# Notebook: a minibinder against a DUF3870 domain-containing protein

A lone arginine stands out at this site: it is the only contact residue on a helix, while the rest lie on strands and loops. The target is a DUF3870 domain-containing protein from Propionibacteriales, and the binder is a 76-residue minibinder. Structures and binding changes alike are predicted by computer, not measured at the bench.

Target sequence: MDSTASMVVVGYAKVPLGSALRATHEFLSVVFLVDKESHRILEVDSTAVSGAVRRWLADLLLGRDLSRPVDDALTVIEENYLGHASGAIRQAVSDAARRYAVHLTTASGGEQ

Starting binder sequence: SEVRRRFLELVKEIAKDEEAKERFGEDDVKFMVQLAAMFINGEYKSRLMRRAREVMLKPLAEHYPEFKEVYEELFG

The arginine is target R99. Around it lie oily and aromatic residues (V8, V10, Y12, F27, V31, L33) and an acidic edge (E43, D45). In the starting model, binder helix 3 brings D27 to R99 and F31 to the strands. Helix 4 covers the oily patch with L48, and binder R47 pairs with target E43. Each round below is compared with the working design, meaning the best so far.

## Round 1: D27E, F31V, A52I

Three mutations go in together: D27E and F31V on helix 3, and A52I on helix 4. The variant comes out behind in the prediction, and the working design stays. Before, D27 pairs with target R99 and touches Y12, F31 lies against V10, Y12, S29 and V31, and A52 has no steady contact. Afterwards the model cannot settle on a placement, so there are no new contacts to read. D27E even keeps its negative charge, and the loss cannot be pinned on any one mutation.

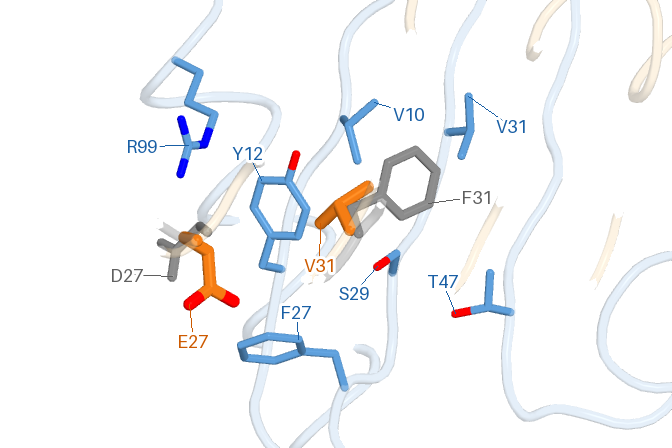
Close-up of F31V and D27E laid onto the earlier design's pose, old side chains gray, new ones orange, and target residues including Y12, V31 and R99 blue. Dashes in these pictures mark polar contacts in a single prediction; the description keeps to bonds found in a majority of the models.

## Round 2: K16E

One mutation, K16E, reverses a charge on helix 1. The two designs come out level in the prediction, so the working design is kept. Neither lysine nor glutamate has a steady target contact here, which probably explains why the swap matters so little.

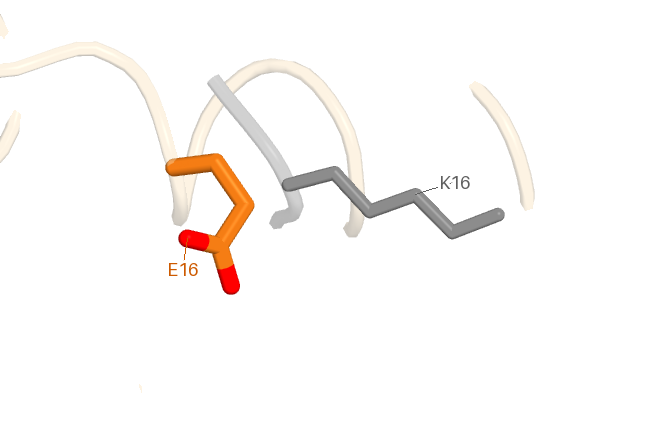
Close-up of K16E, with no target residue close enough to be drawn.

## Round 3: E54K, M56V, L57A

This round changes three helix 4 positions: E54K, M56V and L57A. The variant comes out ahead in the prediction and becomes the working design. Of the three original residues, only M56 meets the target, in a light touch on Y12 that V56 gives up. The larger shifts are elsewhere. The salt bridge to target R99 passes from binder D27 to D28, whose backbone also hydrogen-bonds to Y12. Binder Q34 loses its hydrogen bond to T47, and L48 loses F32. The firmer hold by D28 may help, but the contacts don't show which mutation brings it about.

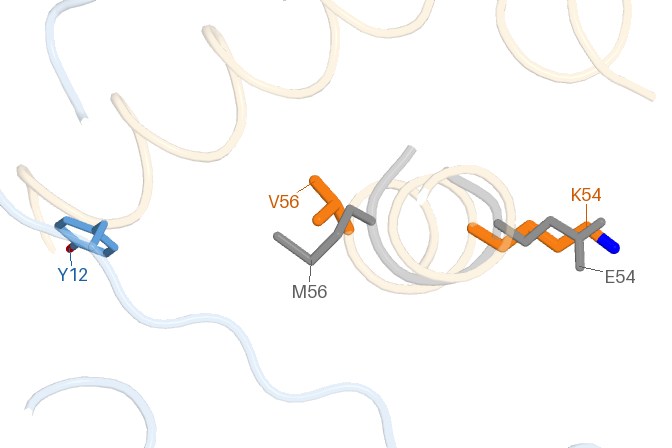
Close-up of M56V and E54K, with target residue Y12.

## Round 4: F31L, Y44W, R47K

F31L on helix 3, Y44W in the loop and R47K at the start of helix 4 are tested together. This one comes out behind in the prediction, and the working design is unchanged. Before, F31 lies against target V10, Y12 and S29, Y44 against T47, and R47 pairs with target E43. The variant has no reliable placement, so the fate of those contacts is unknown. R47K preserves the positive charge, so charge alone offers no ready explanation, and the three effects cannot be separated.

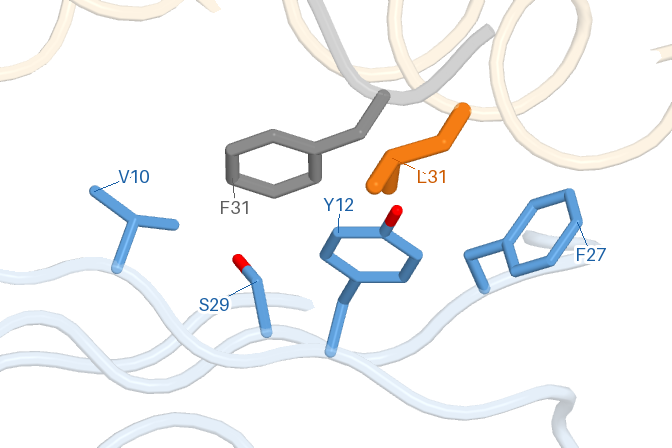
Close-up of F31L, with target residues V10, Y12, F27 and S29.

## Round 5: R53V

A single mutation, R53V, replaces a charged helix 4 residue with a small oily one. It comes out far ahead in the prediction and is carried forward. Yet neither side chain has a steady target contact, and some neighbors lose theirs: Q34 leaves target H25, R51 drops a hydrogen bond to S6, and V55 leaves V8. The contacts do not explain the gain. Because the mutation is alone, though, the predicted benefit belongs to it.

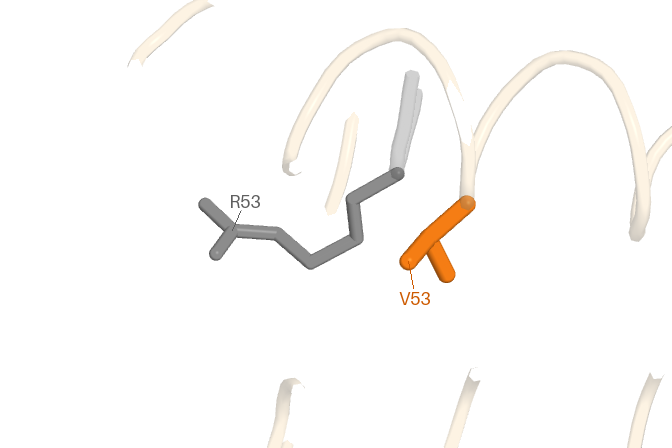
Close-up of R53V, with no target residue close enough to be drawn.

## Round 6: R51E

R51E, also on helix 4, is tried by itself and flips a positive charge to negative. It comes out even in the prediction, so the working design stays. R51 rests against target V8; E51 does too, and adds M1. Q34 and V55 also regain contacts with H25 and V8. The sign of the charge seems to matter little here, perhaps because either long side chain can lie along V8.

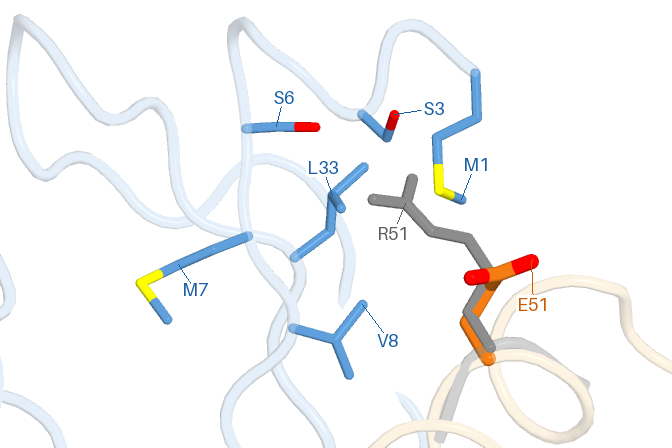
Close-up of R51E, with target residues including M1, V8 and L33.

## Round 7: F31N, M32A

Two neighbors on helix 3 change: F31N and M32A. The pair comes out ahead in the prediction and becomes the working design. F31 lies against target V10, Y12, F27 and S29. N31 keeps Y12 and F27, gives up V10, and hydrogen-bonds to S29, something phenylalanine's side chain cannot do. That bond may repay the lost oily contact. M32 has no steady contact before or after, but its share in the gain remains untested.

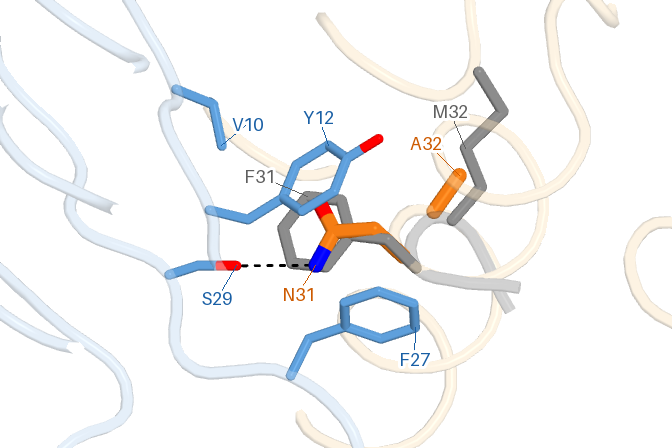
Close-up of F31N and M32A, with target residues V10, Y12, F27 and S29.

## Round 8: S46K, R51W

S46K in the loop joins R51W on helix 4. Together they come out behind in the prediction, leaving the working design as it was. S46 hydrogen-bonds to target D45; K46 instead sits near R54, where two positive charges probably repel. W51 adds M1 and L33 to the existing V8 contact, but M49 loses V31 and D45, and binder E43 loses its hydrogen bond to H25. Wider contact at position 51 does not rescue the pair.

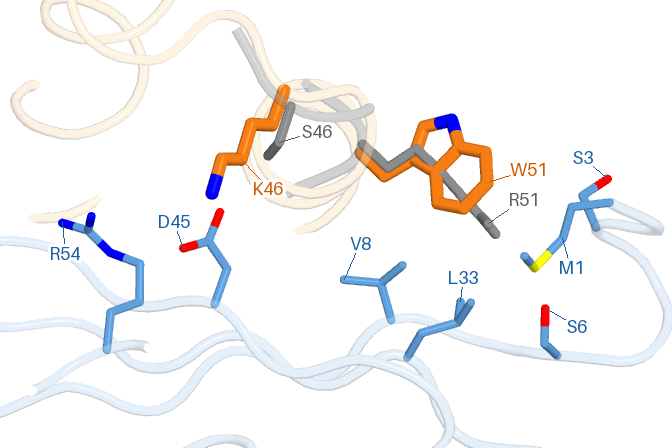
Close-up of R51W and S46K, with target residues including V8, L33, D45 and R54.

## Round 9: M38L, R51L, V56M

Three oily replacements arrive at once: M38L on helix 3, with R51L and V56M on helix 4. They come out behind in the prediction, and the working design holds. M38 reaches both target H25 and T47, while L38 keeps only T47. L51 still meets V8, and M56 still meets V10. Binder E43 also loses its hydrogen bond to H25. The thinner cover over H25 may contribute, though the mutations are not tested apart.

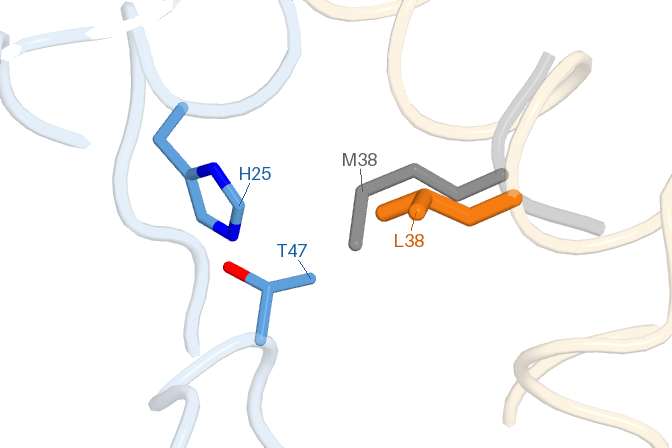
Close-up of M38L, with target residues H25 and T47.

## Round 10: Q34K, Y44F

Q34K on helix 3 is paired with Y44F in the loop. The variant comes out far behind in the prediction and is not kept. Q34 hydrogen-bonds to the target backbone at E26 and F27 and rests against H25 and F27. K34 loses all of this, making only a glancing contact with T24. F44 still lies against T47 but, without tyrosine's hydroxyl, loses the hydrogen bond to its backbone. The loss of so many Q34 contacts is a likely factor, though not an isolated one.

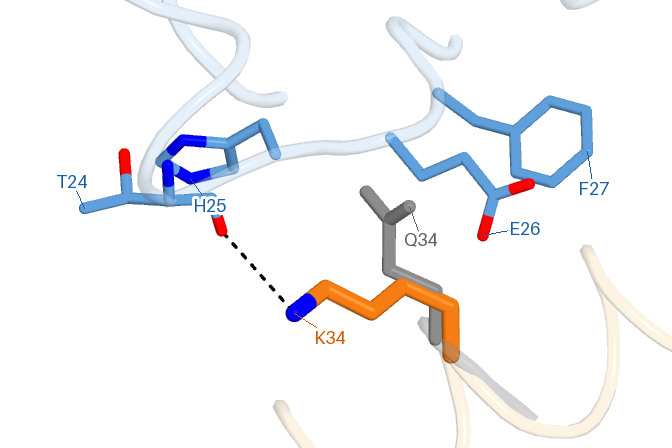
Close-up of Q34K, with target residues T24, H25, E26 and F27.

## Round 11: D28K, M38L, E43K

This set combines D28K and M38L on helix 3 with E43K in the loop. It comes out behind in the prediction, and the working design remains. D28 pairs with target R99 and holds Y12 through hydrogen bonds and direct contact; K28 merely skims Y12. Lysine would be expected to repel R99, a plausible part of the loss. L38 keeps H25 but not T47, and K43 loses the hydrogen bond that E43 makes to H25.

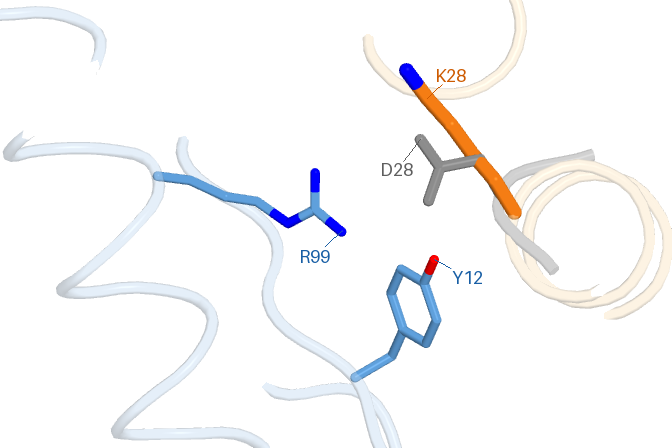
Close-up of D28K, with target residues Y12 and R99.

## Round 12: Q34R, V55A

Q34R on helix 3 is combined with V55A on helix 4. The result comes out far behind in the prediction, so neither mutation is retained. R34 still lies against target F27 but loses H25 and the hydrogen bonds to the backbone of E26 and F27. A55, smaller than valine, has only a faint contact with V8. Either loss could matter, and the round cannot divide the blame.

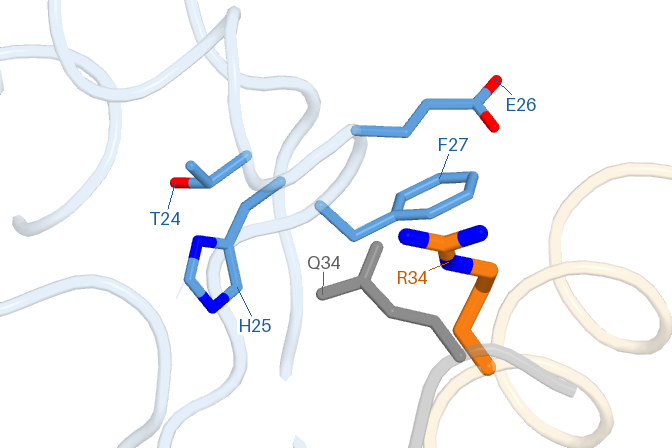
Close-up of Q34R, with target residues T24, H25, E26 and F27.

## Round 13: R51G, A52R

Adjacent helix 4 residues change here: R51G and A52R. The variant comes out far behind in the prediction, and the working design stands. Before, R51 rests against target V8 and A52 against V31. Afterwards no placement is trustworthy. A bulky, charged arginine beside oily V31 is a poor match, which may contribute, but the loss of the side chain at 51 is tested at the same time.

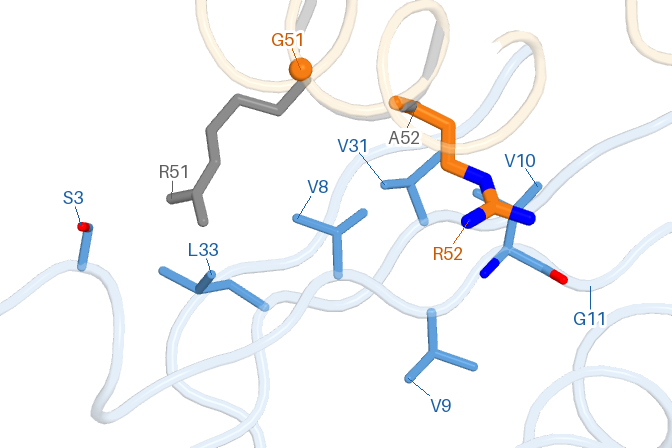
Close-up of A52R and R51G laid onto the earlier design's pose, with target residues including V8, V31 and L33.

## Round 14: S46Y

The loop mutation S46Y is tested alone. It comes out behind in the prediction, and serine stays in the working design. S46 hydrogen-bonds to target D45; Y46 lies against D45 and R54 without that bond. Nearby, L48 loses L33 and V44, and binder E43 loses its hydrogen bond to H25. The larger side chain probably disturbs its surroundings more than its added contact repays.

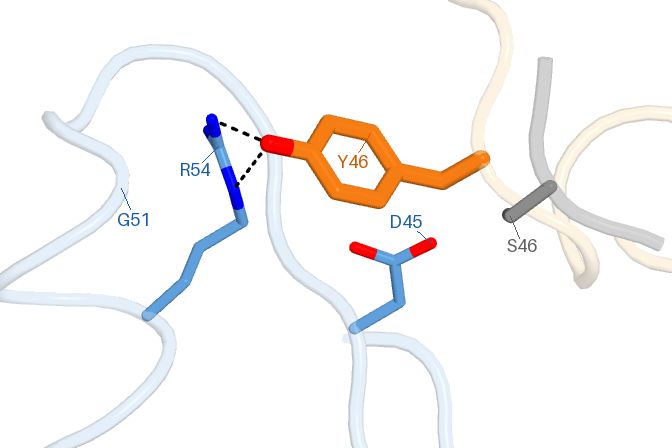
Close-up of S46Y, with target residues D45, G51 and R54.

## Round 15: Q34F, M49L

Q34F on helix 3 accompanies M49L on helix 4. The pair comes out far behind in the prediction and is set aside. F34 touches target H25, E26 and F27, but its side chain cannot form Q34's hydrogen bonds to the backbone of E26 and F27. That is a likely cost. L49 also loses V31 and keeps only a weak contact with D45, so position 34 may not bear the whole loss.

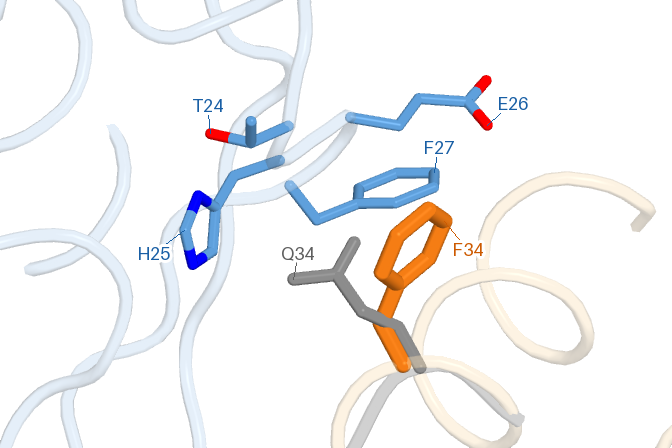
Close-up of Q34F, with target residues T24, H25, E26 and F27.

## Round 16: Y44L, K58E

Y44L in the loop and K58E on helix 4 go in together. They come out ahead in the prediction and are carried into the working design. Y44 lies against target T47 and hydrogen-bonds to its backbone; L44 loses that bond and scarcely meets T47. Position 58 has no steady contact with either residue. The contacts do not explain the gain, nor can it be assigned to one mutation.

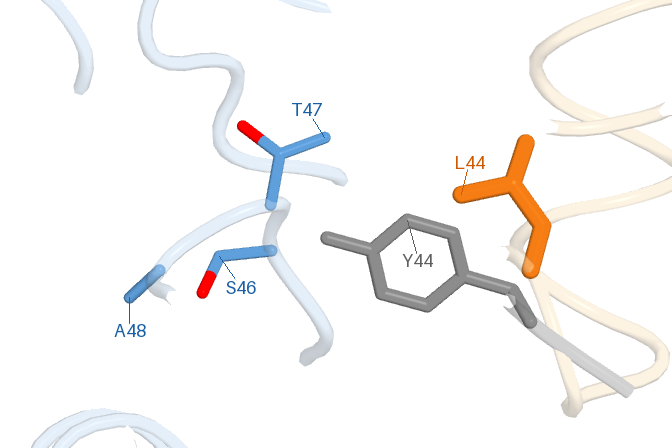
Close-up of Y44L, with target residues S46, T47 and A48.

## Round 17: K30F, L48D

K30F on helix 3 is tested with L48D on helix 4. The variant comes out far behind in the prediction, and the working design is retained. K30 pairs with target E26 and lies against F27, while L48 covers V8, V31, L33, E43 and V44. The variant's placement is unreliable. Putting a negative charge among oily residues and near target E43 is probably costly, but K30F also removes a positive charge facing E26.

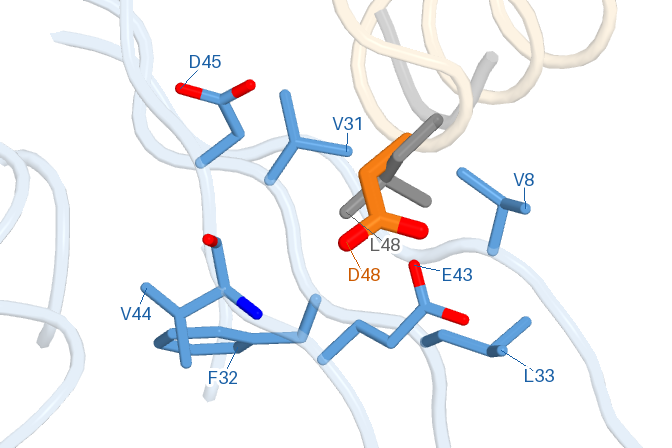
Close-up of L48D laid onto the earlier design's pose, with target residues including V8, V31, L33 and E43.

## The best design

The overall best is the design from round 16, which comes out far ahead of the start in the prediction.

Final binder sequence: SEVRRRFLELVKEIAKDEEAKERFGEDDVKNAVQLAAMFINGELKSRLMRRAVKVVAEPLAEHYPEFKEVYEELFG

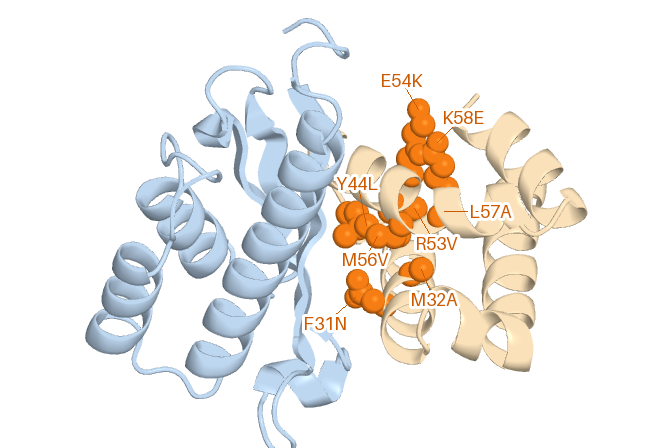
The whole final complex, target pale blue and binder pale orange, with side chains that differ from the start as orange spheres.

## What this target wants from a binder

The predictions favor a polar, acidic start to helix 3. In the final model, D27 pairs with target K14 and D28 with R99, so a lysine at 28 is best avoided. N31 suits Y12, F27 and S29, though it was tested only alongside M32A. Q34 has the most consistent record: lysine, arginine and phenylalanine each lose its backbone hydrogen bonds and fall far behind, always with a partner mutation. K30 faces E26, and M38 spans H25 and T47 where leucine keeps only one of them.

In the loop, a small hydrogen-bonding serine at 46 suits D45 better than lysine or tyrosine, and E43 can bond to H25. Tyrosine at 44 appears dispensable.

Helix 4 should offer oily side chains at 48, 49, 55 and 56 to the strand residues, with a small residue at 52. Position 51 accepts either charge, but tryptophan, leucine and glycine all appear in losing combinations. Avoid burying charge against the oily patch, and remember that R53V, a large predicted gain, works without any visible contact.